Reading an antibody interface with a Bacillus protein, mutant by mutant

The target is a cytoplasmic protein from Bacillus, or possibly one domain of it. The site is largely helical, bordered by strand and loop residues, and it mixes hydrophobic side chains with charged and polar ones.

Target sequence: MKRYYLYTVKMKFIGTRTVLKRYHLAQVTEGKQDKHSNLIDKTYADLYNTRTTQLVSILCEEITEGKYNRLKIQYEEAN

The binder is an antibody Fv with two chains, VH and VL. Residues are numbered sequentially along each chain, not by an antibody numbering scheme.

Starting design: VH: QVQLVQSGAEVKKPGASVKVSCKASGYTTDPIVIHWVRQAPGQGLEWMGYILLLDGKTKYNEKFKGKATMTSDTSASTAYMELSSLRSDDTAVYYCARFNISIRSLAYWGQGTTVTVSS VL: DIVMTQSPSTLSASVGDRVTITCKASQSVEAYLAWYQQKPGKAPKLLISDADTLRSGVPSRFSGSGSGTEFTLTISSLQPDDFATYFCQQSLDLPYTFGQGTKLEIK

Folding the sequences together gives this model.
Amino acid sequence: MKRYYLYTVKMKFIGTRTVLKRYHLAQVTEGKQDKHSNLIDKTYADLYNTRTTQLVSILCEEITEGKYNRLKIQYEEAN
Amino acid sequence: QVQLVQSGAEVKKPGASVKVSCKASGYTTDPIVIHWVRQAPGQGLEWMGYILLLDGKTKYNEKFKGKATMTSDTSASTAYMELSSLRSDDTAVYYCARFNISIRSLAYWGQGTTVTVSS
Amino acid sequence: DIVMTQSPSTLSASVGDRVTITCKASQSVEAYLAWYQQKPGKAPKLLISDADTLRSGVPSRFSGSGSGTEFTLTISSLQPDDFATYFCQQSLDLPYTFGQGTKLEIK
Repeated sequence: MKRYYLYTVKMKFIGTRTVLKRYHLAQVTEGKQDKHSNLIDKTYADLYNTRTTQLVSILCEEITEGKYNRLKIQYEEAN
Repeated sequence: QVQLVQSGAEVKKPGASVKVSCKASGYTTDPIVIHWVRQAPGQGLEWMGYILLLDGKTKYNEKFKGKATMTSDTSASTAYMELSSLRSDDTAVYYCARFNISIRSLAYWGQGTTVTVSS
Repeated sequence: DIVMTQSPSTLSASVGDRVTITCKASQSVEAYLAWYQQKPGKAPKLLISDADTLRSGVPSRFSGSGSGTEFTLTISSLQPDDFATYFCQQSLDLPYTFGQGTKLEIK
């Protein structure tokens, strides 16, 4: 059984008020949600916690399969 | 469709430099993270580093610091890798690959660029 | 650096055989382990991510298992298309090291 998630990732450039948002869609096997969230957290932290950027937040929202499929088409991202 | 197309094969003399390009196509909202992987003739795969195309941030395998320089052109969706002070043991195929964040793995690979260093 | 050691380095097998390739990490990589297939003159192809997750379009005769320091790639019934070199890669910590490869040859 699969569950579907939308991650909203916010990061900022250090020393500015500029905030960037990125979206990440996930299809996750039932029972693996915590493992996947840990992977996403680690990966975005590795990428964006730097001397010049700071990860502000990662918000995870469970979504329906229908919303997942619509957003996947819009984003053209295979997960 | 995500695709990575690399520049063509290069033949260089020792002491020269070479710049390999990797053009990413296919729409995504995720950060474009390009890894570079080396394969010497008859040898295995060796991870060289990655670059974030958005702002040009890099991480290098320490083995290749001073040898490799990774840059990017975000407007062209292109990553570059320059190898300096070429030696015969830099002869290899150089791959670019796109990292898939959801699976933390190299999901899409370029065709490879053969760099041959000979006198 | 986390050292990834594959065994065997070369494996000779016949069509229809069940084959197993092992990858050992010098320290725990949890489940951050991928398997790649490479044919001569071609780029590697991702087969398995997260130690055990088969990628879309990869034949179901391929499977992966393991966590921590020991991992296996299994082909349940070898086909002619499966003769290639196989690499594991850890992606827990930089540098993201590969195993040395296992060449699977026709017997």

Every structure here is predicted, and every outcome comes from comparing computed interface scores, with nothing measured in a lab.

In the starting design, VH Val33, Tyr50, Leu52 and Ile101 gather around target Leu47. VH Arg104 and VL Tyr32 rest against target Leu39, and the arginine also hydrogen bonds to target Thr43. Each mutant is built from the current lead and compared with it, and its mutations are kept only if it scores higher.

VH Y27F/R104V scores below the starting design. VH Tyr27 only grazes target Glu76, while VH Arg104 reaches target Leu39 and Thr43. Valine is short and cannot supply arginine's hydrogen bond, a plausible cost, but the mutant has no reliable pose and the two mutations cannot be separated.

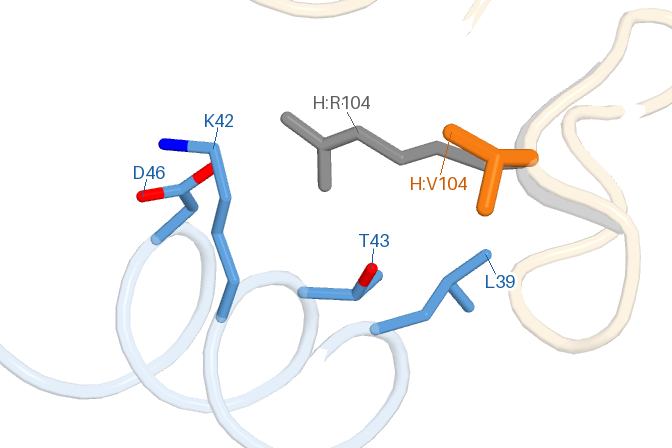
VH R104V overlaid on the earlier pose, with the old side chain in gray, the new one in orange, and target Leu39, Lys42, Thr43 and Asp46 in blue. The close-ups each come from a single predicted structure, whose polar contacts are dashed; the description keeps to bonds found in a majority of the models.

VH V33L also scores below the start. Val33, in CDR-H1, sits against target Leu47. Leucine is hydrophobic too, but it is longer and branches farther out, so it may fit less neatly. The predicted complex is too uncertain to confirm this.

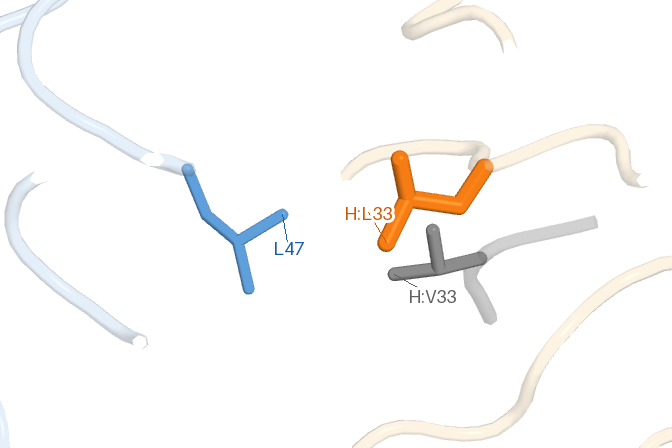
VH V33L beside target Leu47.

The pair VH F99L/VL L92Y scores far above the start and becomes the current lead. VH Phe99 has no consistent target contact, and its replacement just reaches target Thr43. In CDR-L3, Leu92 only brushes target Lys42, whereas Tyr92 lies against it and makes a backbone hydrogen bond to it. A flat ring is a good partner for the hydrocarbon stem of a lysine.

The pose also shifts. VL Tyr32 now meets target Lys42, VH Tyr27 meets target Asn79, and VH Tyr50 hydrogen bonds to the backbone of target Asp46. Meanwhile VH Pro31 leaves target Tyr48, and VH Leu52 and Ile101 leave target Leu47. Either mutation could drive the gain, and both are carried forward.

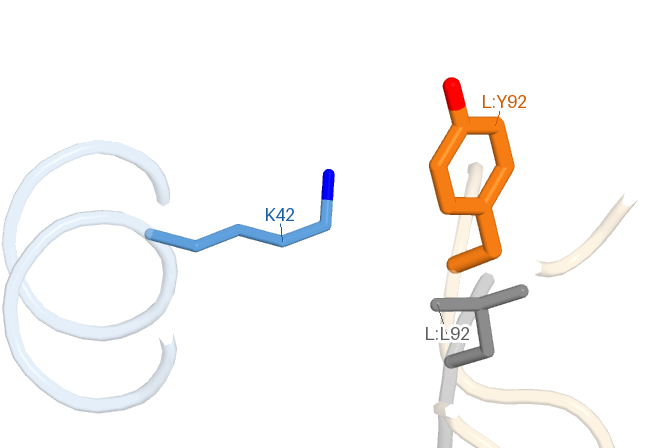
VL L92Y beside target Lys42.

With VL Y32R, the score falls far below the current lead. Tyr32, in CDR-L1, lies across target Leu39 and Lys42. Arginine removes the ring and would bring a positive charge near that lysine, both likely drawbacks, though no dependable pose emerges.

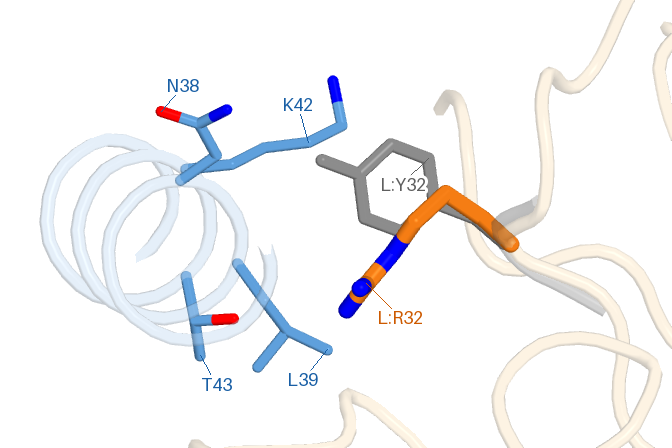
VL Y32R overlaid on the earlier pose, with target Asn38, Leu39, Lys42 and Thr43.

VL Y92E scores below the current lead. Glutamate keeps the backbone hydrogen bond to target Lys42 and swaps tyrosine's packing for a salt bridge. Pairing opposite charges looks attractive, but charged groups must give up favorable contact with water, and here the ring appears to be worth more.

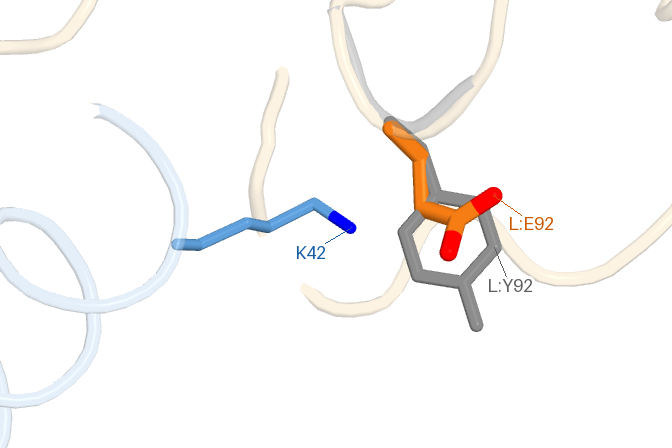
VL Y92E beside target Lys42.

VH R104H lands far below the current lead. Arg104, in CDR-H3, stretches along target Leu39 and Lys42, hydrogen bonds to Thr43 and forms a salt bridge with Asp46, despite the like charge of Lys42 nearby. Histidine still touches Lys42 and hydrogen bonds to Thr43 and Asp46, but gives up the salt bridge and the Leu39 contact. Elsewhere, VH Lys57 loses its hydrogen bond to target Thr52, and new contacts from VH Ile101, VL Asp50 and VL Thr53 do not compensate. Arginine's length and charge probably both matter.

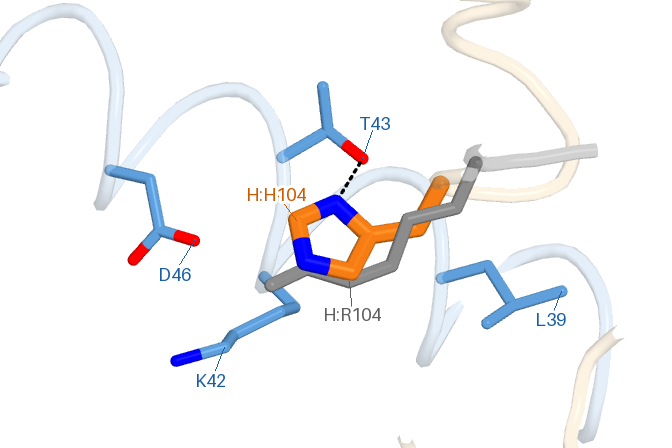
VH R104H among target Leu39, Lys42, Thr43 and Asp46.

VH K59S comes in below the current lead. Lys59, in CDR-H2, lightly touches target Asp46 and Asn49, while serine makes no lasting contact. The hydrogen bond from VH Lys57 to target Thr52 also disappears. A long, positive side chain near the aspartate may help more than its faint contact suggests.

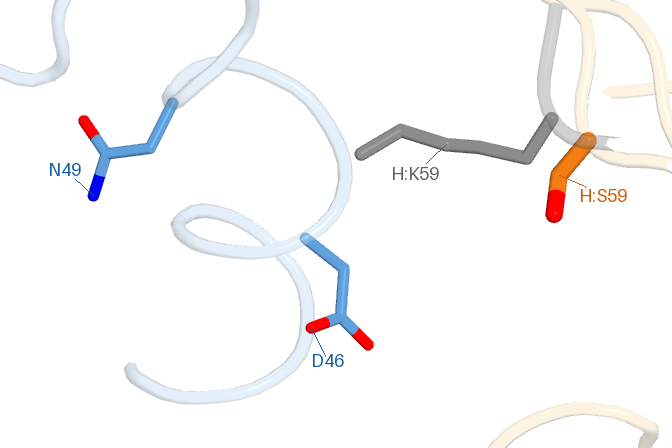
VH K59S near target Asp46 and Asn49.

For VH V33W, the score is below the current lead. Tryptophan keeps valine's contact with target Leu47 and extends to Thr43. VH Leu52 regains target Leu47, but VH Tyr50 loses it. The large ring seems to rearrange its neighbors, so touching more of the target need not mean a better fit.

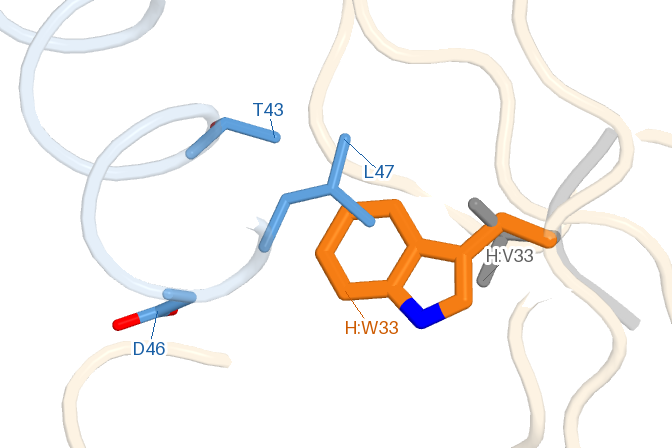
VH V33W with target Thr43, Asp46 and Leu47.

The double mutant VH L52M/I101L scores far below the current lead. VH Leu52 leans on target Tyr48, and VH Ile101 nestles among target His24, Thr43 and Tyr44. Both replacements stay hydrophobic, yet the mutant cannot be placed with confidence. Side-chain shape probably matters at one or both positions.

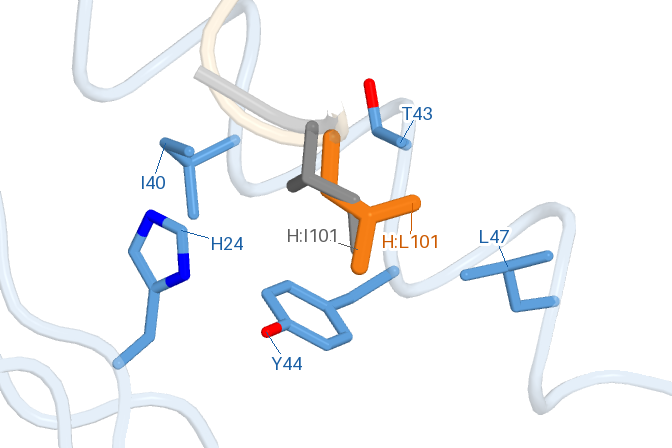
VH I101L overlaid on the earlier pose, with target His24, Ile40, Thr43, Tyr44 and Leu47.

VH T29L/VL Y92D scores below the current lead. VH Thr29 touches target Leu25, and leucine extends that packing to Tyr23 and Tyr75. VL Asp92 keeps the backbone hydrogen bond to target Lys42 but replaces ring packing with a salt bridge. The resemblance to VL Y92E makes the aspartate a suspect, although the leucine's own effect remains unknown.

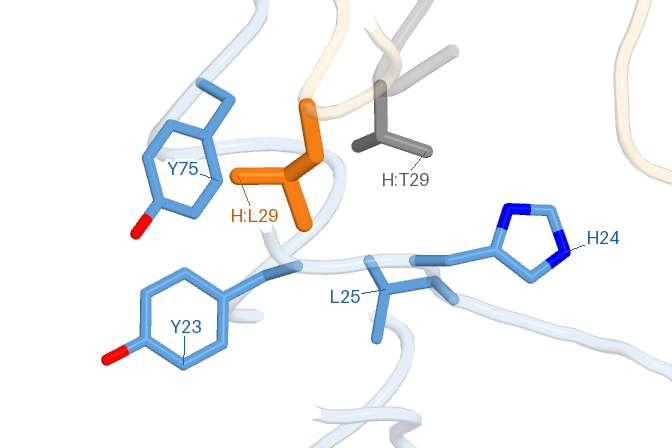
VH T29L with target Tyr23, His24, Leu25 and Tyr75.

VH I103D/R104S drops far below the current lead. VH Ile103 only skims target Leu39, and aspartate would put a charge beside that hydrophobic residue. Serine has neither the reach nor the charge to span target Leu39 to Asp46 as VH Arg104 does. The result agrees with the other arginine replacements, but the pose is unresolved and either mutation may contribute.

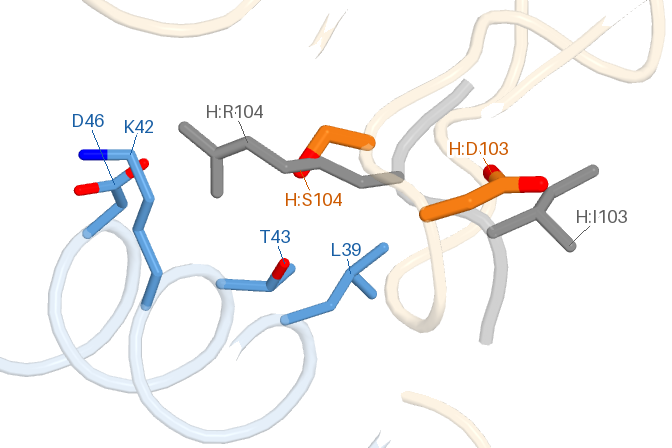
VH I103D/R104S overlaid on the earlier pose, with target Leu39, Lys42, Thr43 and Asp46.

VL Y96F scores far below the current lead. Tyr96, in CDR-L3, hydrogen bonds to target Asp46, while phenylalanine finds no stable contact. The salt bridge from VL Asp52 to target Lys35 is lost as well. Since the mutation removes only a hydroxyl, that group's bond to the aspartate looks important.

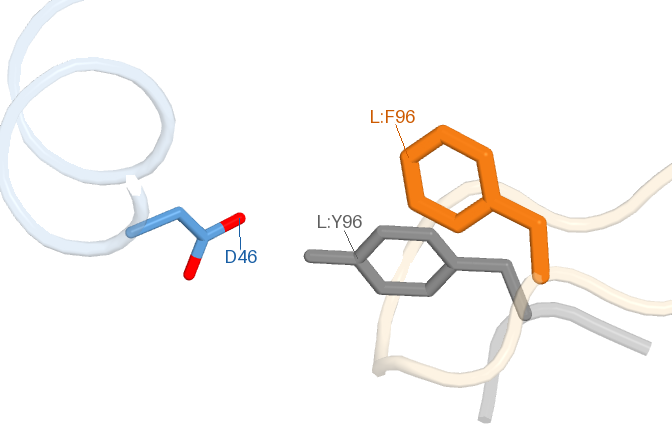
VL Y96F beside target Asp46.

Together, VH S102Q/VL Y32F score below the current lead. VH Ser102 hydrogen bonds to target His24, whereas glutamine merely rests against it. VL Phe32 keeps the ring's contacts with target Leu39 and Lys42 and adds Asn38. Some packing is gained elsewhere, but VH Tyr27 leaves target Glu76, and hydrogen bonds vanish from VH Asp30 to target His24 and from VH Tyr50 to the target Asp46 backbone. The lost polar contacts may outweigh the added packing, though neither mutation can be blamed alone.

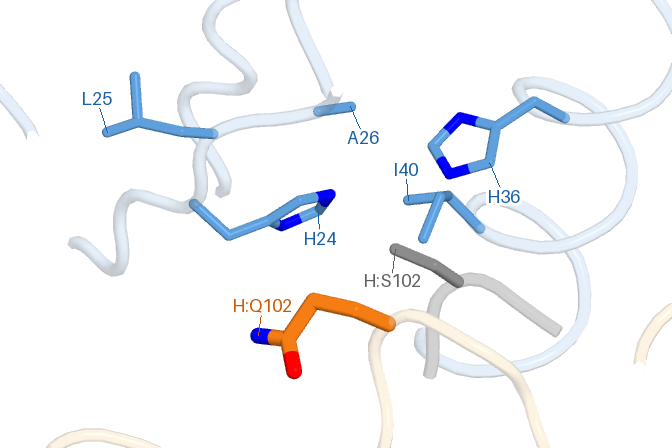
VH S102Q with target His24, Leu25, Ala26, His36 and Ile40.

VL Y32S puts the score far below the current lead. Serine retains a hydroxyl but is too small to cover target Leu39 and Lys42 as tyrosine does, and the prediction settles on no clear pose. Read alongside VL Y32R, this suggests that losing the ring is costly even without an added charge.

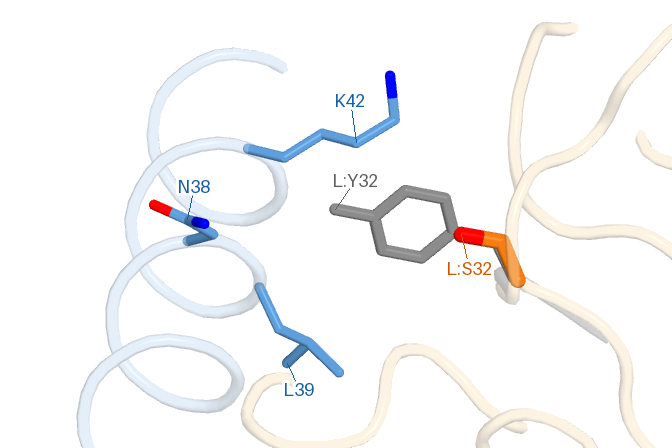
VL Y32S overlaid on the earlier pose, with target Asn38, Leu39 and Lys42.

VH I103Y scores above the current lead and takes its place. Like isoleucine, tyrosine makes only glancing contact with target Leu39, so its own contacts do not explain the gain. Elsewhere, VH Thr29 gains a hydrogen bond to the backbone of target Tyr23, VH Asp30 settles against target His24, and VL Asp50 meets target Leu39, while VH Tyr50 loses its bond to the target Asp46 backbone. The ring may act indirectly, by adjusting how CDR-H3 and its neighbors sit.

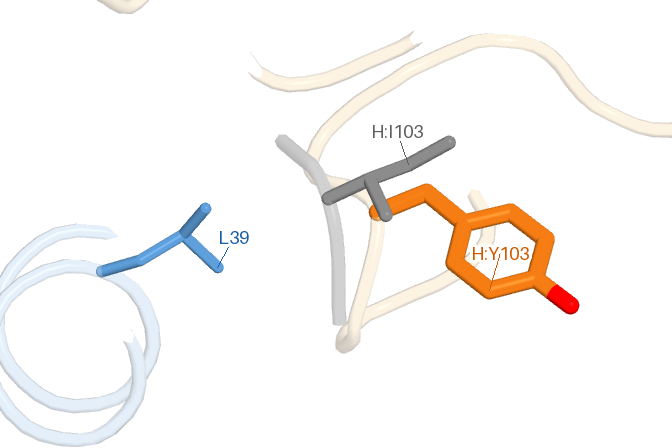
VH I103Y near target Leu39.

VH Y27F/V33I scores far below the current lead, which now includes VH Tyr103. VH Tyr27 lies against target Tyr75, Glu76 and Asn79, and VH Val33 against target Leu47. Removing a hydroxyl from one and adding a carbon to the other leaves no trustworthy pose. Both positions figure in earlier losses, but their shares here are unclear.

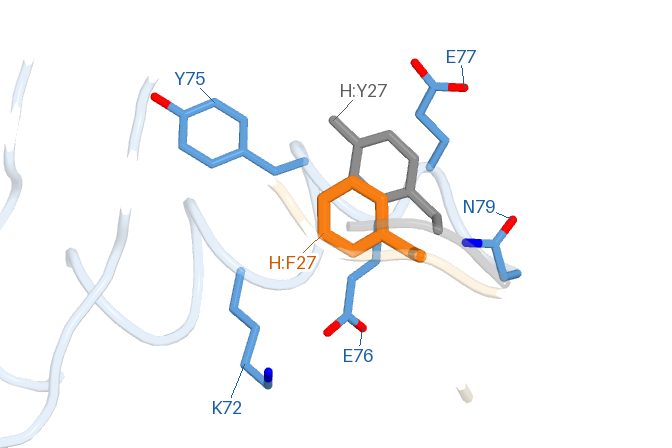
VH Y27F overlaid on the earlier pose, with target Lys72, Tyr75, Glu76, Glu77 and Asn79.

With VH P31M, the design scores far below the current lead. Pro31 sits against target Tyr44, and its ring restricts the backbone of CDR-H1. Long, flexible methionine could loosen the loop or crowd the interface, but the modelled complex is too uncertain to say which.

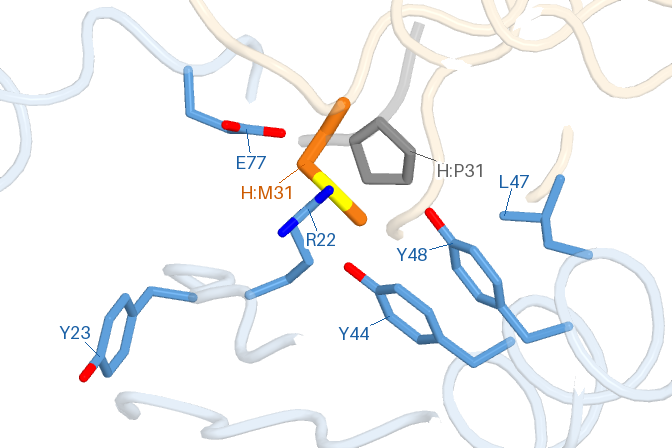
VH P31M with target Arg22, Tyr23, Tyr44, Leu47, Tyr48 and Glu77.

VH T29Y scores below the current lead. Thr29 hydrogen bonds to the backbone of target Tyr23 and touches Tyr75. Tyrosine holds no persistent target contact, and the antibody adopts a different pose. Its hydroxyl probably sits too far out to stand in for threonine's.

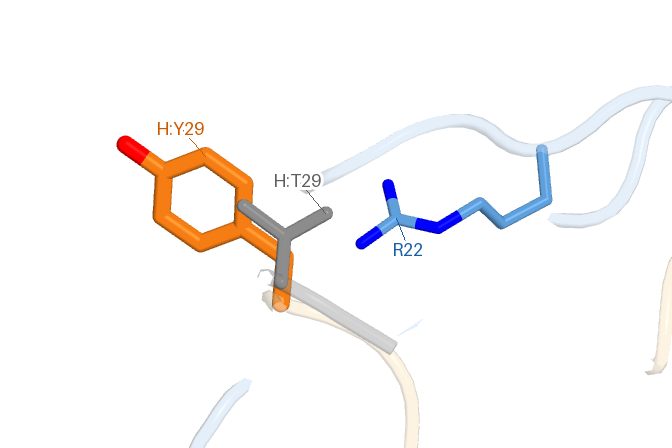
VH T29Y near target Arg22, with the old binder overlaid on the new pose.

The best design overall carries VH F99L/I103Y and VL L92Y. It scores far above the start, and its interface is predicted with moderate confidence.

Final design: VH: QVQLVQSGAEVKKPGASVKVSCKASGYTTDPIVIHWVRQAPGQGLEWMGYILLLDGKTKYNEKFKGKATMTSDTSASTAYMELSSLRSDDTAVYYCARLNISYRSLAYWGQGTTVTVSS VL: DIVMTQSPSTLSASVGDRVTITCKASQSVEAYLAWYQQKPGKAPKLLISDADTLRSGVPSRFSGSGSGTEFTLTISSLQPDDFATYFCQQSYDLPYTFGQGTKLEIK

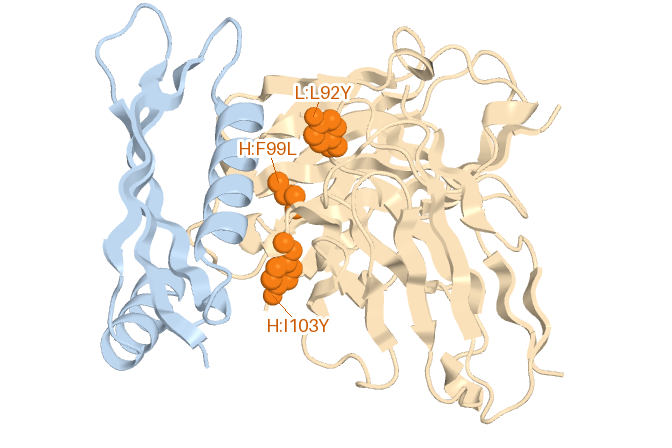
The whole final complex, with the target in pale blue, the binder in pale orange, and VH Leu99, VH Tyr103 and VL Tyr92 as orange spheres.

The predictions favor a binder that follows the target helix from Leu39 to Leu47. Around target Leu39 and Lys42, they prefer an aromatic ring at VL 32 and tyrosine over an acid at VL 92. Target Asp46 is best served by the hydroxyl of VL Tyr96 and the long, positive VH Arg104, with VH Lys59 nearby. Against target Leu47, compact VH Val33 does better than larger hydrophobic residues. Tyrosine is favored at VH 103 despite little direct contact, while VH Leu99 is supported only as part of a pair.

Beside that helix, the predictions favor keeping VH Thr29 at the target Tyr23 backbone and VH Pro31 against target Tyr44. Double mutants give more tentative support to VH Tyr27, Leu52, Ile101 and the small, polar Ser102. The changes to avoid are trading ring packing on target Lys42 for a salt bridge, removing the partners of target Asp46, and enlarging the small CDR-H1 side chains that already fit.